The target is a core-binding (CB) domain-containing protein from Hyphomicrobiaceae.

Target sequence: MRKFNAENERVKRGYIDFLRHADGKSEATIDKCAAALNRFEESTGFKPFKNFYIEQAKRFKLKLERSRNPNSGEPLSVATRGATRRLVKVFFKWLAFRPGCRSKIHPADAEYFNLTAKDKAVAHAL

Starting antibody Fv, with heavy (HC) and light (LC) chains each numbered sequentially: VH: EVKLEESGGGLVQPGGSMKLSCAASGFSFSNYPMDWVRQSPEKGLEWVAEIFKKVSSYAIHYAESVKGRFTVSRDDSKSSVYLQMNSLRAEDTGIYYCSGPGDSYWGQGTLVTVSA VL: QVVLTQSPGIMSASPGEKVTITCSASSSVDSMYWFQQKPGTSPKLWIYSYDNLASGVPARFRGSGSGTSYSLTISRMEAEDAATYYCQQYDKYPITFGGGTKLEIK

Computed backbone of the complex, before any changes:
């Protein structure tokens, strides 16, 4: 069972470099981004980010709704789940403009992390 | 403020063993892979090992030159990464750095000298 | 394994001269990283993703390249730029560094 994706690690390294050096984000903000991407990557079975499709976003939303803190056993808060989805959305907006990913990811694909009832109506655009 | 601090270096005879530690602070250690990199006058900078996160079952990659002799490990509760070095050779002499997250941060290094 | 060959191994430049340091890869990589190191200090990230300056790096530095050929250029050498520069690839395991280029001020 896949637990690691070298291409994804390279992509995350580039995103962290961007957040720190170009976008000037704090270490605290970068930590939240890293954690969110780790959760998303786990939810896909470590599939390549560049091969993103709408069902991955749907499964991620569902998995977060059922997630618990592994130490406390408490459900993730509504605020934490929303923030986590937003951080992954922003990452995919960035990824859509990365060389090698422009032909596979459209900027609108990131919106699947927000959408609910309309997700299937947009599926043809993938 | 991100800080990485290596320790545990010193003088050791060929064939001996040594364990290096790197204490990290100022970031959420468990979210990132961590690396060991060494430096010598003869070889310059040489990557040694990388250990990944718990979500990746702490997957590990080693340089071919150290495979079978070195073991990397981490303790997320202590924000620390370790390098157990066995069967040391003169070629392993150098300054050992830990590095991460995203390659922006390196510790000060700890000197390992393997000499008879 | 991707072997990185830096050229030159050592060079000197006068203040104001243009400096170019090259890094040649034995097989194609998508990105290249550059580190600056001065004696008695740890390496510092200088250029990431082949052409982006790390925070605080002077604008006289430039990264360029693709595939198997990458460069670090200083448009006008300053005394503070004297250091050893290393390229690194992270595209393929094992992670590898170039042998370094020692840049001295004349």

Every structure and binding effect here, however plausible, is computed rather than measured.

Introduce HC F27K + HC S57D + LC Y90F and predicted binding improves. Two marginal contacts become salt bridges, HC K27 with target E27 and D31 and HC D57 with target K3, although HC S28 loses its hydrogen bonds to target D31. LC F90 rests against target R10 and R13 as the tyrosine did. This design cannot apportion credit among the changes, and all carry forward as the current lead.

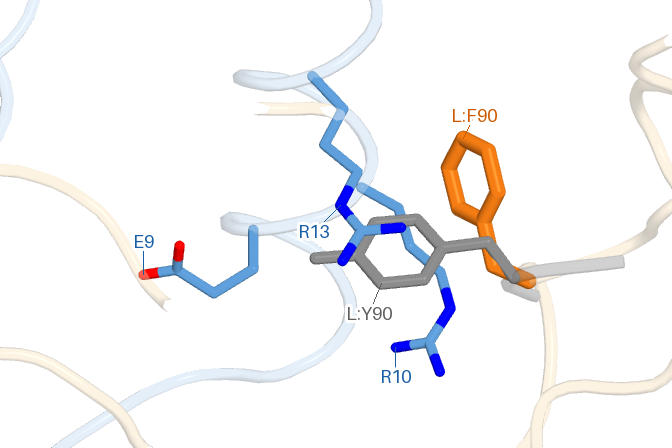
LC Y90F beside target E9, R10 and R13, with the old side chain gray, the new one orange and target residues blue. Dashes in these pictures mark polar contacts in a single prediction; the discussion ignores those that don't recur across predictions.

HC V55E + LC Y48R is likely very detrimental to binding. HC V55 lay against target N38 and F46, and LC Y48 against target D17, F18 and H21. Putting charges into these partly aromatic patches may be the problem, but the variant yields no reliable structure to check.

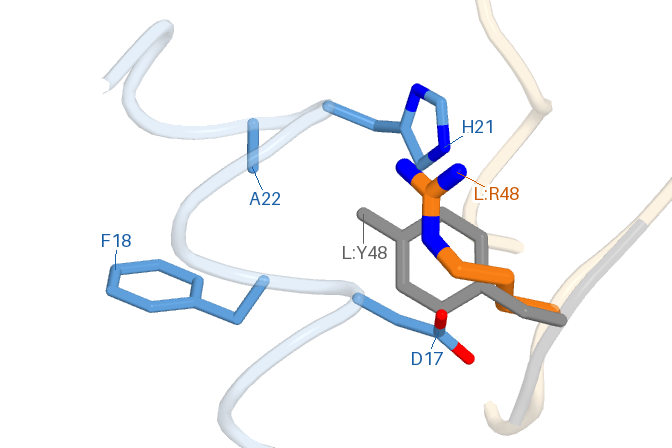
LC Y48R with target D17, F18, H21 and A22.

The HC G102D variant's predicted binding parallels the current lead's, so the glycine stays. The aspartate fills space beside target R13 and I16 and pairs with target R20, but its closeness to the acidic target D17 may cancel the benefit.

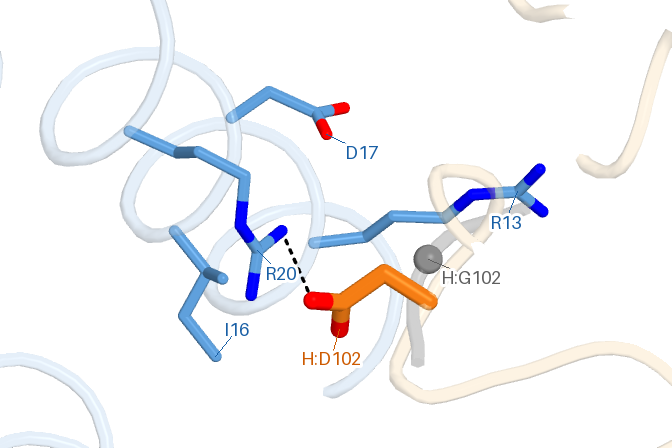
HC G102D among target R13, I16, D17 and R20.

With LC K92R, the modelled hold on the target is essentially unchanged. Both side chains are positive and only graze target R10, so little is at stake. The lysine is kept.

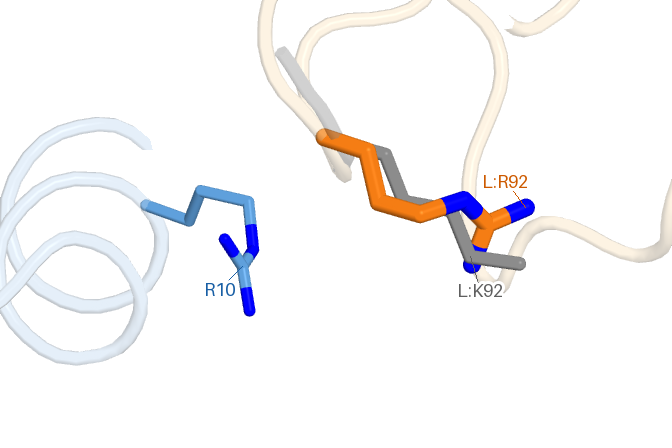
LC K92R near target R10.

Predicted binding deteriorates after HC F52W + HC A59S + LC F90G. The tryptophan adds target N5 and A6 to the phenylalanine's contacts with F4 and E9, but HC S59 and HC H61 lose their packing on target F4. LC G90 hydrogen-bonds to target R10 through its backbone, yet has no ring to lay against the arginines. These losses may outweigh the broader reach, and the changes are dropped.

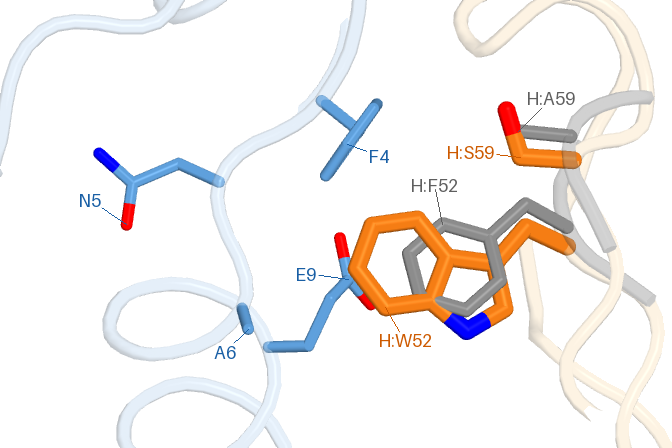
HC F52W + HC A59S with target F4, N5, A6 and E9.

Introducing HC D103S raises predicted affinity and gives a new lead. The aspartate formed a salt bridge with target R13, whereas the serine hydrogen-bonds to both R13 and D17. A small neutral hydroxyl, able to donate and accept, probably suits these opposite charges better than an acid that complements only one.

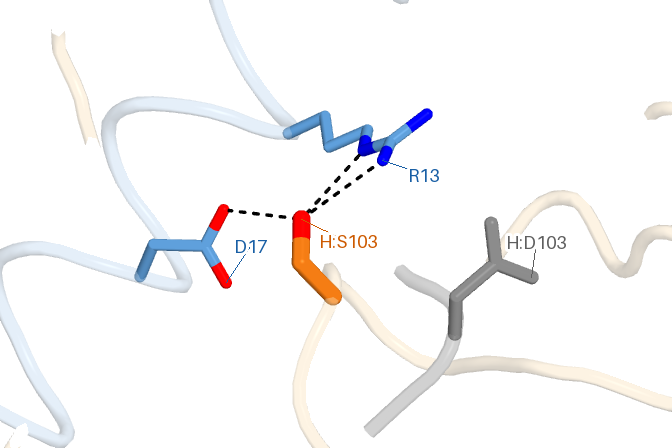
HC D103S with target R13 and D17.

Make HC P33V + LC F90D and the result is a steep decline in predicted binding. HC V33 still touches target E9, and LC D90 keeps the ring's contacts while adding a salt bridge to target R13. The local contacts do not explain the drop, though some packing by HC Y32, F52 and V55 disappears. The current lead stands.

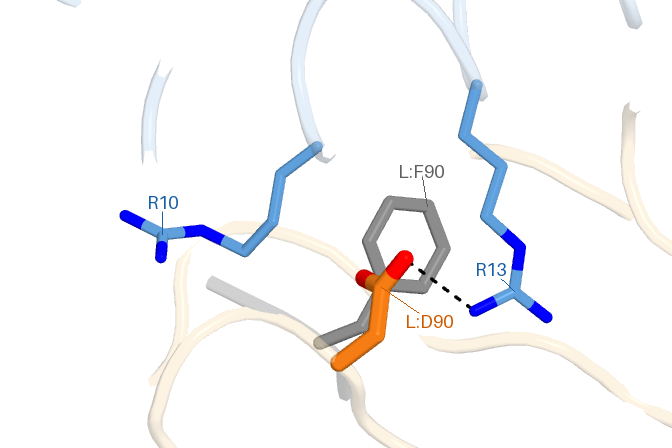
LC F90D beside target R10 and R13.

HC K53E + HC Y105F is likely beneficial, and the pair becomes the current lead. HC K53 paired with target E9 but sat near target K12; the glutamate instead pairs with K12 and sits near E9 and E41. HC F105 still lies against target R20 and E27, without the tyrosine's hydrogen bond to E27. HC S56 also gains a hydrogen bond to target E9. With such mixed trades, the source of the gain is unclear.

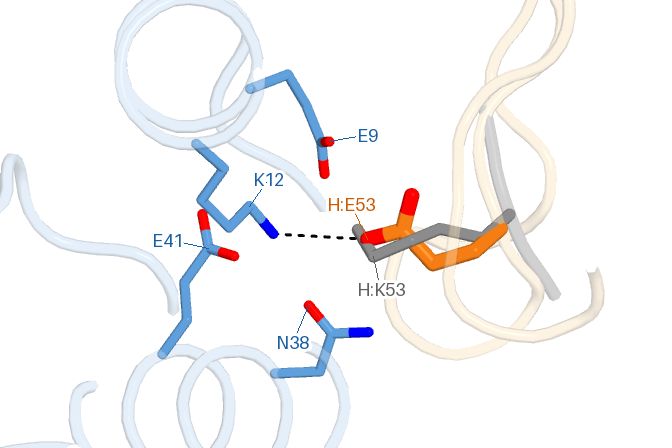
HC K53E among target E9, K12, N38 and E41.

The LC F90Y variant falls far short of the current lead in predicted binding. The restored tyrosine still contacts target R10 and R13, but the backbone hydrogen bond to R10 goes, as do the bonds from HC S103 to target D17. The added hydroxyl may unsettle this shared network. Tested alone, the reversal supports keeping phenylalanine.

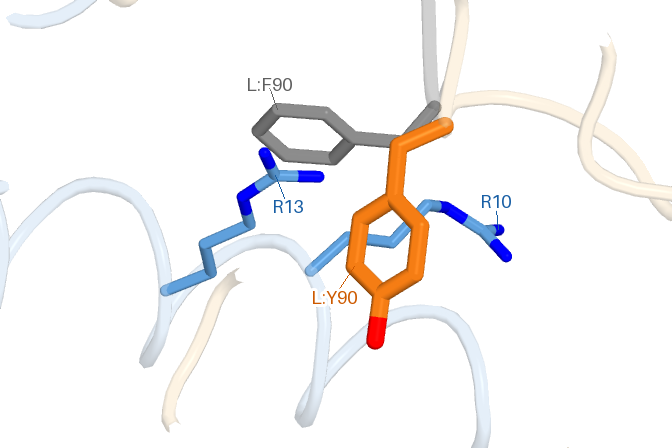
LC F90Y beside target R10 and R13.

With HC K27D + HC S28P + HC Y32F, the modelled hold is much weaker. HC D27 loses the lysine's salt bridges to target E27 and D31, and HC P28 makes no lasting contact. HC F32 gives up the tyrosine's site at target I16, D31 and A34, meeting target F97 as the binder shifts. Removing both the positive charge and the hydroxyl facing target D31 plausibly unmoors this loop, and none of the changes is kept.

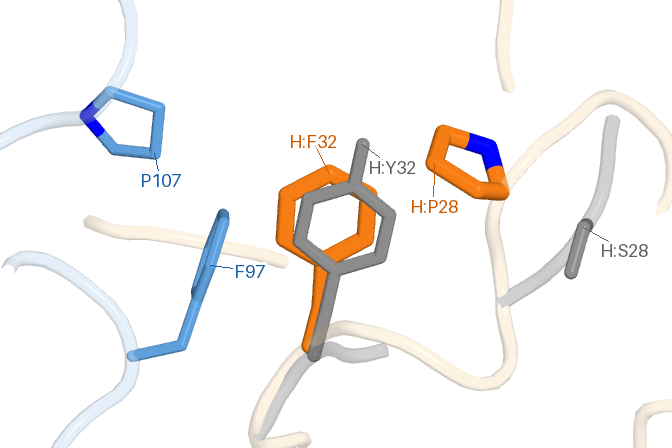
HC Y32F + HC S28P with target F97 and P107, the old binder superimposed on the new pose.

Predicted binding deteriorates sharply after HC S28N + HC S103Y + LC I95F. HC N28 gains a backbone hydrogen bond to target D31, while LC F95 loses a marginal contact with target R13. HC Y103 only brushes target R13 and forfeits the serine's bonds to R13 and D17. The ring may be too bulky here, though its effect is not isolated. The current lead remains.

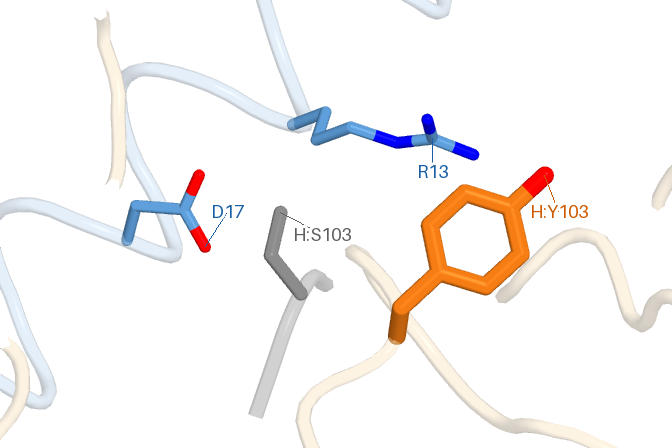
HC S103Y with target R13 and D17.

Introducing HC Y32M + HC D57E + LC Y33P greatly lowers predicted affinity, so the set is discarded. HC Y32 hydrogen-bonded to target D31, LC Y33 did so to target D17, and HC D57 lay against target K3. No dependable model emerges, but neither methionine nor proline can replace a tyrosine hydroxyl, which is a plausible cause.

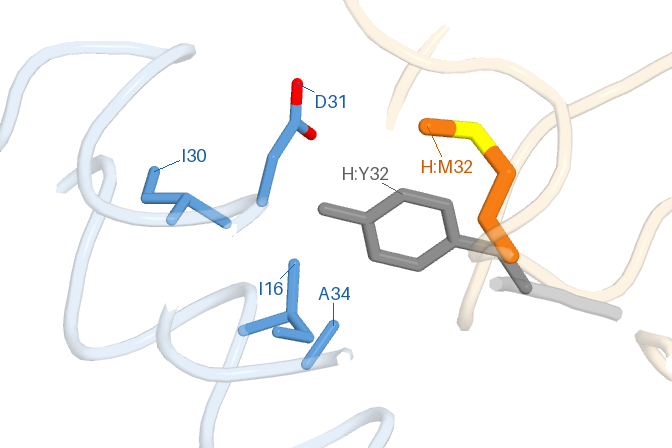
HC Y32M with target I16, I30, D31 and A34, the variant superimposed on the earlier design's pose.

Combine HC S28T + HC S56K + LC F90D and predicted binding declines steeply, leaving the current lead in place. HC T28 gains a backbone hydrogen bond to target D31. HC K56 trades the serine's contact with target F4 for salt bridges to E9 and E41, but approaches target K12. LC D90 pairs with target R13 and loses R10. This aspartate also appeared in the earlier large drop, making it a suspect, though it is never tested alone.

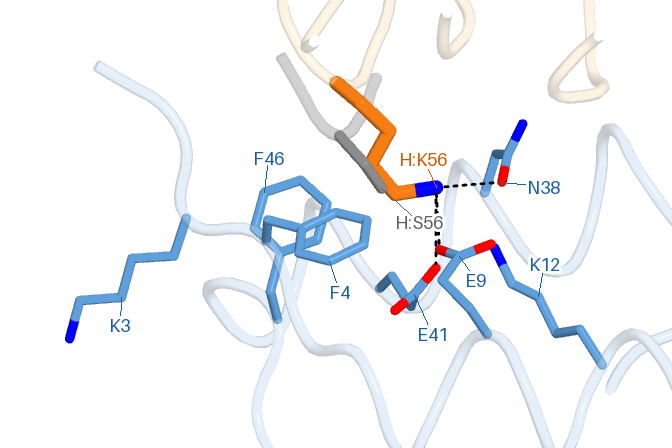
HC S56K among target K3, F4, E9, K12, N38, E41 and F46.

HC Y32W is likely very detrimental and is not adopted. The tryptophan keeps target I16 and A34, reaches I30 and still hydrogen-bonds to D31. However, it loses the tyrosine's packing on target D31 and the bond to that residue's backbone, and HC N31 loses its backbone bond to target N38. The site seems to need tyrosine's particular shape and hydroxyl placement.

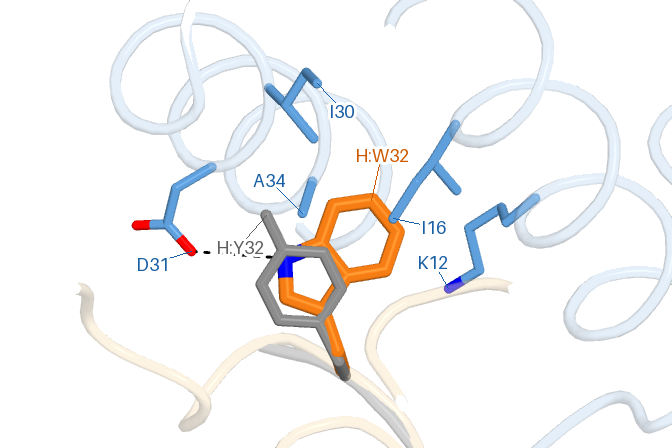
HC Y32W with target K12, I16, I30, D31 and A34.

The best design carries HC F27K + HC K53E + HC S57D + HC D103S + HC Y105F + LC Y90F. It is predicted to bind far better than the start, with a confidently modelled interface.

Its sequence: VH: EVKLEESGGGLVQPGGSMKLSCAASGKSFSNYPMDWVRQSPEKGLEWVAEIFEKVSDYAIHYAESVKGRFTVSRDDSKSSVYLQMNSLRAEDTGIYYCSGPGSSFWGQGTLVTVSA VL: QVVLTQSPGIMSASPGEKVTITCSASSSVDSMYWFQQKPGTSPKLWIYSYDNLASGVPARFRGSGSGTSYSLTISRMEAEDAATYYCQQFDKYPITFGGGTKLEIK

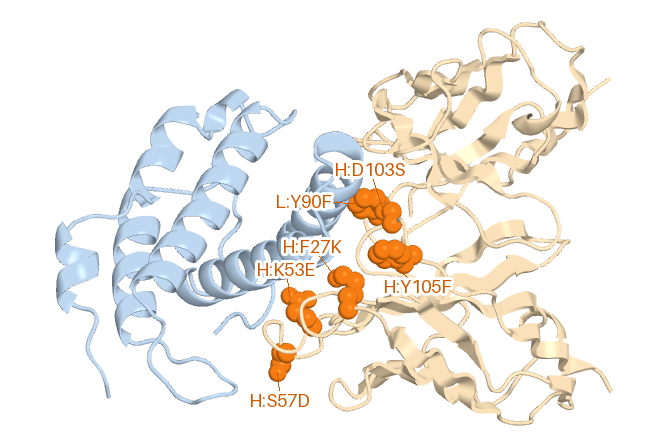
The whole complex, with the target pale blue, the binder pale orange and side chains that differ from the start as orange spheres.

Along the target helix bearing R10, R13 and D17, the predictions favor neutral partners: phenylalanine at LC 90 against the arginines and a small hydroxyl at HC 103 between R13 and D17. Around target I16, D31 and A34, they favor tyrosine at HC 32. These preferences each rest on a single change.

Combined changes give softer support for lysine at HC 27 facing target E27 and D31, glutamate at HC 53 facing target K12, aspartate at HC 57 near target K3, and phenylalanine at HC 105. They also favor retaining tyrosine at LC 33 and LC 48 around target D17 to H21, and the nonpolar HC F52, V55 and A59 around target F4 and F46.

The predictions argue against tyrosine or tryptophan in place of LC F90 and HC Y32, respectively, and more tentatively against bulk at HC 103 or charge at LC 90, LC 48 and HC 55. On this mixed-charge surface, an extra salt bridge is a poor guide by itself: several designs gain one with no predicted benefit, while HC D103S gives one up and improves predicted binding.